# Designing a minibinder for CheY

The starting design is a helical, 93-residue minibinder modelled against CheY, a chemotaxis response regulator from Anaerosolibacter.

Target: MENRDVIIVNDSKFETRILKDILFKLGMNPLISDEYMILRDIKHHRPFMVIVNYILEDSTGDRIIEEIKRKAPKTVCILSSSNLLLMKDFSSSPIDQIMKTPITIDKMKEILKGYLPKKNNQCIKCGKIIQDDFNICPYCGTQLKIRA

Starting design: SRRRRRRRRRRILRKLVKNPELRKAAIDAIINLEKNGYPKDMVKYVIKKIEKGDKEIIVDVLDWVLDNPLDDDEASKFIEKLLKEAEELLEEE

Structure prediction before any mutation:
Amino acid sequence: MENRDVIIVNDSKFETRILKDILFKLGMNPLISDEYMILRDIKHHRPFMVIVNYILEDSTGDRIIEEIKRKAPKTVCILSSSNLLLMKDFSSSPIDQIMKTPITIDKMKEILKGYLPKKNNQCIKCGKIIQDDFNICPYCGTQLKIRA
Amino acid sequence: SRRRRRRRRRRILRKLVKNPELRKAAIDAIINLEKNGYPKDMVKYVIKKIEKGDKEIIVDVLDWVLDNPLDDDEASKFIEKLLKEAEELLEEE
């Protein structure tokens, strides 16, 4: 089964709630962690992606991503911020992408599609991201295409 | 610490969540976020949850606004003042 686990590390309950709902609507399995538990949660869940906020309680998200990448170098690590951040300011960091919050469903979809390993599209009825070779949506049963 | 301060603040907000002025302030803050670029679909989602009486989203919104004050937002200043007054009343606990 394709890995759809996405761990959220954000010190705001509001932002966490919104991102969890967006990810769920797009067919991901959102999981909540924090800066203190993230390394253990990475080992346990082995997620496809981690979204780490830049501002945290005791650290910054770029430093957390450095630790994550040392233990799980293949895990996609997104740095999120409500402020405009530029990748050039993090050139020595193993950050895969910066994401400005609040994020829309459409922009989160574009980010996810860029990192999912198989070619994918969005179900026209339920909106979940699905593998492009499916004829029928595995979530809602809608017929997606007539030929393989 | 920021963690202890946030826990205390959220505890006070939970005690005040039934206050209709706080619910209105949460809605006003979300509407003001839209003016500053918060996506319309998320604004509708949040307001709907507040109107259904989701107490945790009201607390979550107010807590977020207090950490992310908008430049010209009278609502966040009102929320801070109300929280400070409630803190003084609850000090005896």

The binder's third and fourth helices rest on a target helix bearing Phe14, Arg17 and Ile18, while its first helix reaches the target's acidic Asp11 and Glu57. Every structure and outcome here comes from computation, not from an assay. Each design is compared with the baseline, the best design so far.

## Design 1

Q: With arginine 6 to phenylalanine and aspartate 60 to asparagine in the binder, would the complex be more or less stable?

A: Far less stable, the model predicts. Binder Arg6 in helix 1 and Asp60 in helix 4 form salt bridges with target Asp11 and Arg17, respectively. Both replacements remove a charge, a plausible cause, but the new pose is too uncertain to interpret.

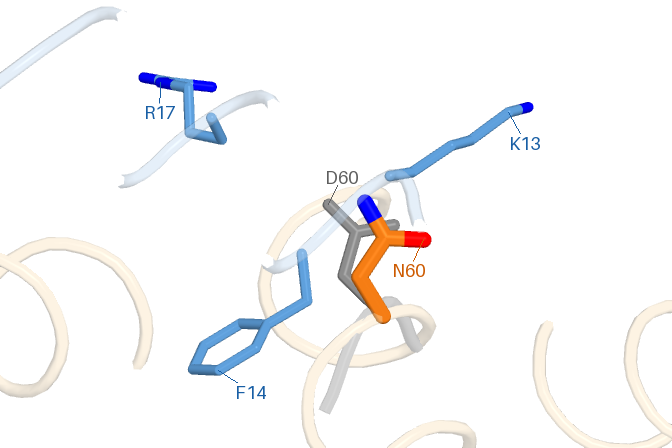
Aspartate 60 to asparagine near target Lys13, Phe14 and Arg17, with the old side chain gray, the new one orange and the target blue. These views use one predicted model apiece and draw its polar contacts as dashes; the text follows the consensus of the predictions, so the two can differ.

## Design 2

Q: Does glutamate 56 to valine leave binding intact?

A: Yes, predicted binding is essentially untouched. Binder Glu56 in helix 4 only grazes target Arg17, whereas valine rests against target Lys13. The pose shifts and helix 1 trades contacts, perhaps evening things out. The baseline stays.

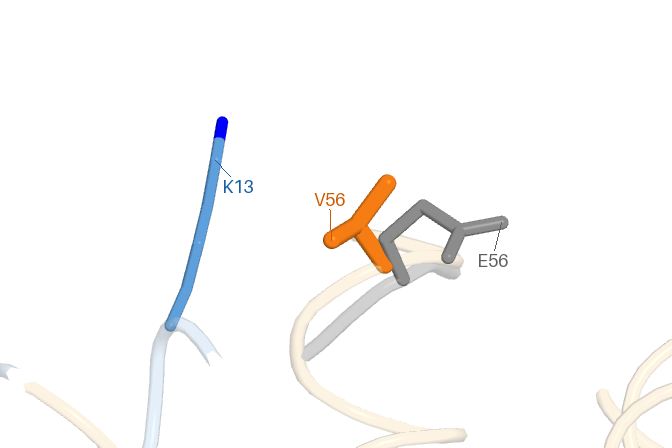
Glutamate 56 to valine beside target Lys13, with the old binder laid onto the new pose.

## Design 3

Q: Suppose someone swaps tyrosine 45 to glutamate. Is that an upgrade?

A: Yes, a large predicted upgrade. Binder Tyr45 in helix 3 lies against target Ile18 and Asp21; glutamate instead forms a salt bridge with target Arg17. Charge pairing may help, though the pose also shifts, bringing binder Leu33 onto target Ile18. This becomes the baseline.

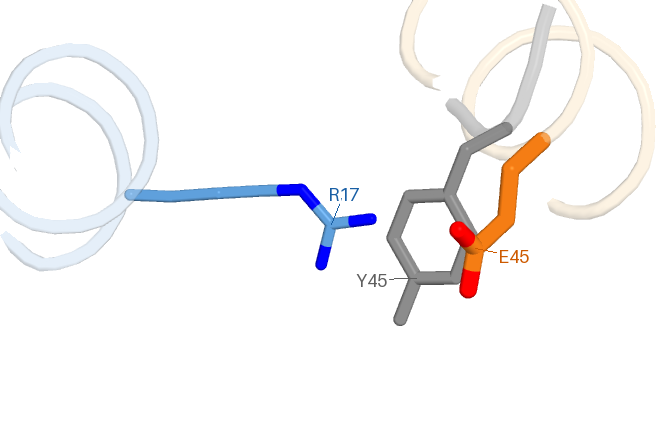
Tyrosine 45 to glutamate beside target Arg17, with the old binder laid onto the new pose.

## Design 4

Q: Does the valine 46 to tyrosine variant hold the target more tightly?

A: Seemingly not; its predicted grip stays similar. Both side chains touch target Phe14 and Arg17 from helix 3. Tyrosine adds a hydrogen bond to target Asp21 without clear benefit, so the baseline keeps valine.

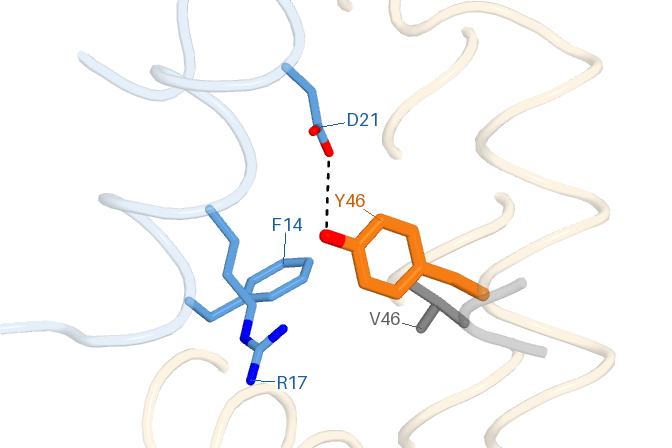
Valine 46 to tyrosine with target Phe14, Arg17 and Asp21.

## Design 5

Q: Would tyrosine 38 to alanine plus tryptophan 64 to phenylalanine make the complex more or less stable?

A: Much less stable, by prediction. The binder's loop residue Tyr38 covers target Ile18 and hydrogen-bonds to Asp21; alanine makes no lasting contact. In helix 4, phenylalanine keeps much of tryptophan's packing but loses target Pro102 and a hydrogen bond to Glu15. Either replacement could be responsible.

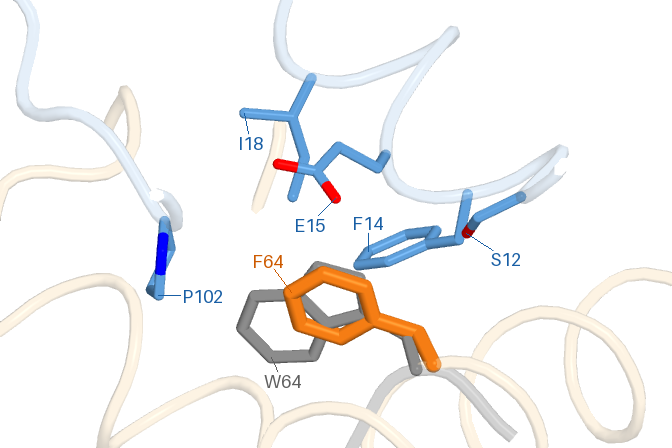
Tryptophan 64 to phenylalanine with target Ser12, Phe14, Glu15, Ile18 and Pro102.

## Design 6

Q: Does binding survive isoleucine 57 to tyrosine together with tryptophan 64 to serine?

A: Predicted binding is severely impaired. Binder position 57 in helix 4 moves from target Phe14 to Arg17. Serine still touches target Phe14 and hydrogen-bonds to Glu15, but no longer reaches Ile18 or Pro102. Lost nonpolar coverage may be the cost, though neither replacement is isolated.

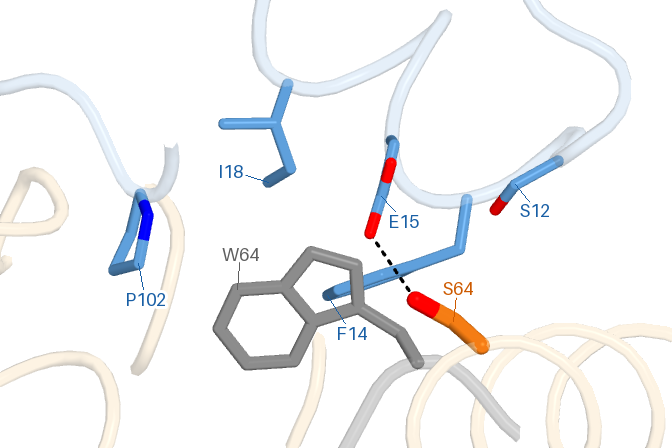
Tryptophan 64 to serine with target Ser12, Phe14, Glu15, Ile18 and Pro102.

## Design 7

Q: Would arginine 3 to histidine be an upgrade?

A: No, the prediction is more of a wash. In helix 1, histidine gives up arginine's salt bridge with target Asp58 but stays against Glu57 and hydrogen-bonds to its backbone. That bridge appears dispensable. The baseline stands.

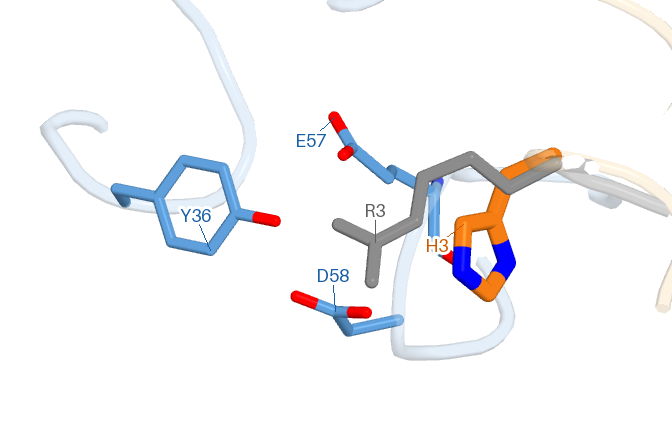
Arginine 3 to histidine with target Tyr36, Glu57 and Asp58.

## Design 8

Q: Does combining arginine 3 to histidine with asparagine 36 to tyrosine tighten the hold?

A: Seemingly not; the modelled grip loosens. Binder Asn36 in helix 2 shares a backbone hydrogen bond with target Ile105, while tyrosine merely brushes Ile103 and Thr104. Histidine alone is neutral, so suspicion falls on tyrosine, whose bulk may disturb that close approach.

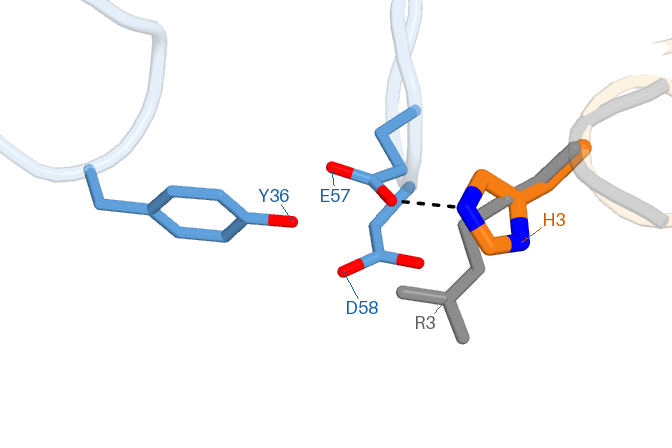
Arginine 3 to histidine near target Tyr36, Glu57 and Asp58.

## Design 9

Q: If isoleucine 57 to phenylalanine goes into the binder, is the complex more or less stable?

A: More stable, as computed. Isoleucine touches target Phe14; phenylalanine spans both Phe14 and Arg17. Its flat ring plausibly suits these aromatic and guanidinium neighbors. Binder Asp41 also gains a salt bridge with target Lys25. This is the new baseline.

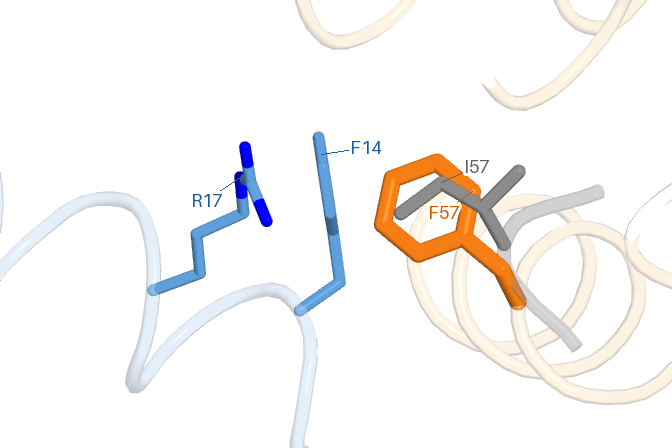
Isoleucine 57 to phenylalanine with target Phe14 and Arg17.

## Design 10

Q: Do tyrosine 38 to isoleucine and valine 46 to tyrosine leave binding intact?

A: Yes, and predicted binding improves. Binder Tyr38 lies on target Ile18, whereas isoleucine only skims Ile18, Ile22 and Ile103. Binder Tyr46 extends beyond target Phe14 to Arg17 and hydrogen-bonds to Asp21. Tyr46 alone is neutral on an earlier baseline, so the gain may depend on the combination. Both replacements join the baseline.

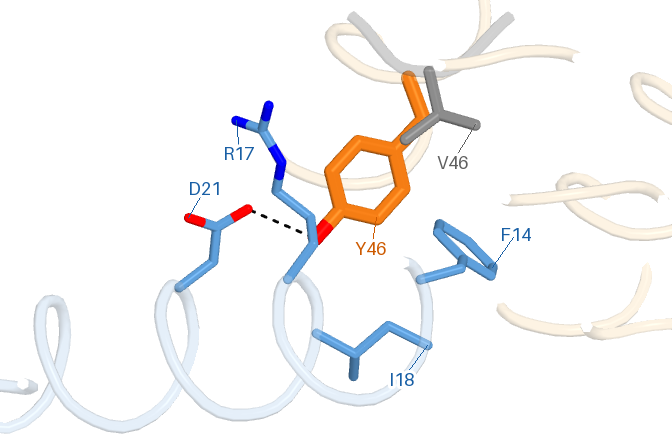
Valine 46 to tyrosine with target Phe14, Arg17, Ile18 and Asp21.

## Design 11

Q: Suppose tyrosine 46 to tryptophan comes with tryptophan 64 to asparagine. Is that an upgrade?

A: No, a predicted downgrade. Binder Trp46 keeps tyrosine's contacts and adds packing against target Ile18 and Asp21. Binder Asn64 retains target Phe14 and hydrogen-bonds to Ser12, but loses Glu15 and Pro102. The smaller, polar side chain is a plausible, unproven cause.

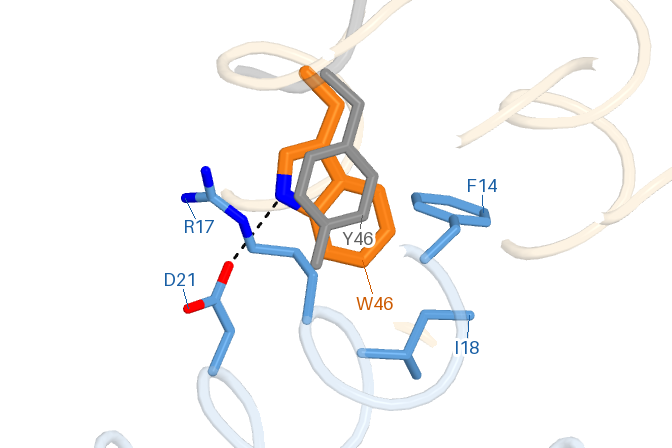
Tyrosine 46 to tryptophan with target Phe14, Arg17, Ile18 and Asp21.

## Design 12

Q: Does the leucine 33 to valine variant hold on more tightly?

A: Seemingly not; the computed grip is similar. From helix 2, leucine touches target Phe14, Ile18 and Pro102, while the shorter valine reaches only Phe14. The contacts do not explain why this costs so little. Leucine stays.

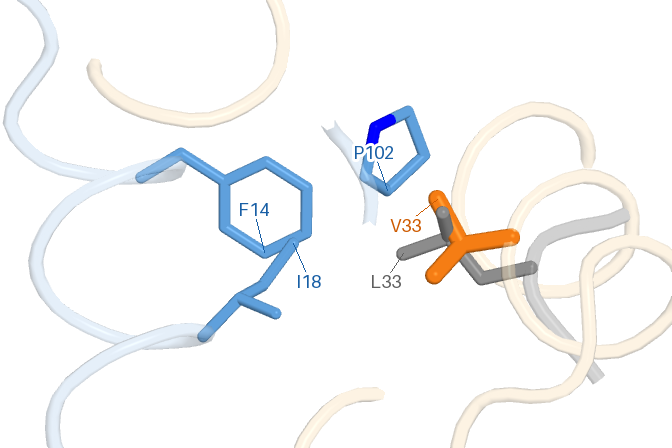
Leucine 33 to valine with target Phe14, Ile18 and Pro102.

## Design 13

Q: Would arginine 3 to glutamate make the complex more or less stable?

A: About equally stable, the model suggests. Glutamate loses arginine's salt bridge with target Glu57 and sits near the like-charged Asp58, yet still touches Glu57 and bonds to it through the backbone. Charge seems to matter little here. Arginine stays.

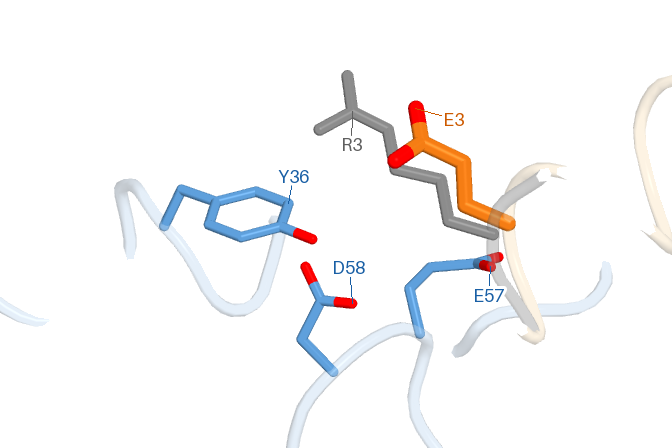
Arginine 3 to glutamate with target Tyr36, Glu57 and Asp58.

## Design 14

Q: Does lysine 49 to glutamine leave binding intact?

A: Yes, predicted binding hardly moves. In helix 3, glutamine turns a like-charge encounter with target Arg17 into a hydrogen bond. Binder Asp60 meanwhile loses target Phe14, possibly offsetting any gain. The baseline is unchanged.

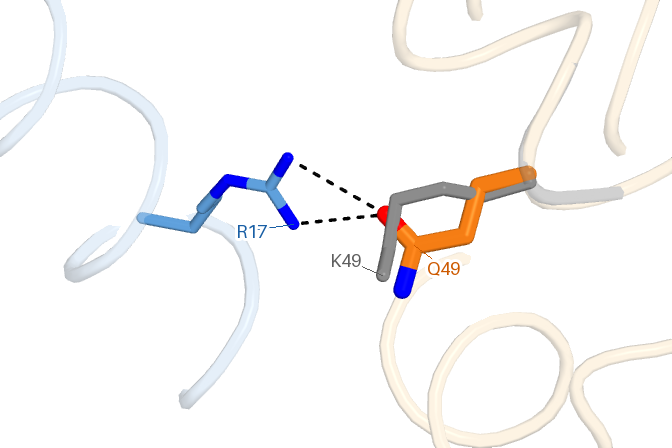
Lysine 49 to glutamine beside target Arg17.

## Design 15

Q: Is tryptophan 64 to phenylalanine, on its own, an upgrade?

A: No, it is predicted to be a wash. Phenylalanine stays against target Phe14 and Glu15, losing Pro102 and the hydrogen bond to Glu15. An aromatic ring apparently suffices. This hints that alanine drives the loss in design 5, although the baselines differ. Tryptophan stays.

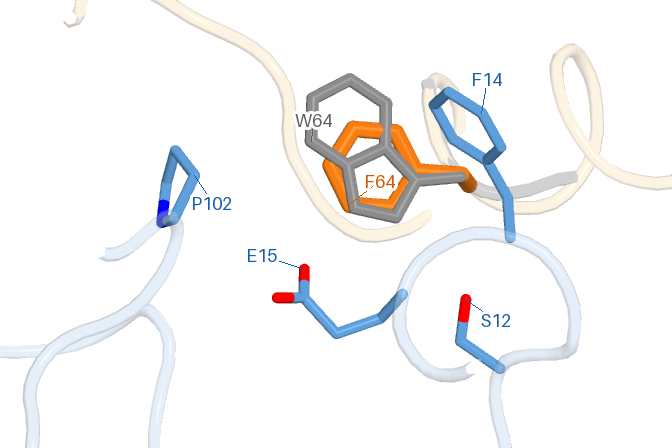
Tryptophan 64 to phenylalanine with target Ser12, Phe14, Glu15 and Pro102.

## What this target wants

The best is design 10, carrying Ile38, Glu45, Tyr46 and Phe57. Its modelled interface is confident, and its predicted binding is far better than the start's.

Final design: SRRRRRRRRRRILRKLVKNPELRKAAIDAIINLEKNGIPKDMVKEYIKKIEKGDKEFIVDVLDWVLDNPLDDDEASKFIEKLLKEAEELLEEE

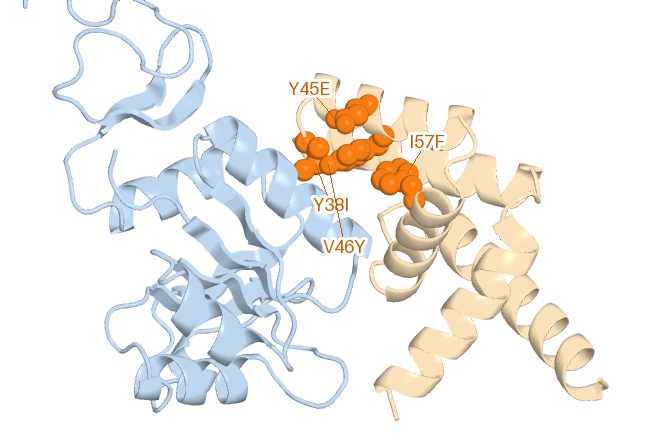
The final complex, with the target pale blue, the binder pale orange and side chains that differ from the start as orange spheres.

The predictions favor surrounding target Phe14 with nonpolar and aromatic side chains: binder Leu33, Tyr46, Phe57, Val61 and Trp64. Position 64 accepts either tryptophan or phenylalanine. Further along the target helix, binder Tyr46 hydrogen-bonds to Asp21, Met42 covers Ile18 and Ile22, and Asp41 pairs with Lys25.

Glutamate is strongly favored over tyrosine at binder position 45, although its salt bridge with target Arg17 is absent from the final model. Binder positions 3, 33, 49 and 56 tolerate the replacements tried.

The predictions caution against small polar residues at binder position 64, alanine at 38, tyrosine at 36, and removing the charges at 6 and 60 together. Each warning comes from paired replacements, so individual blame remains an inference.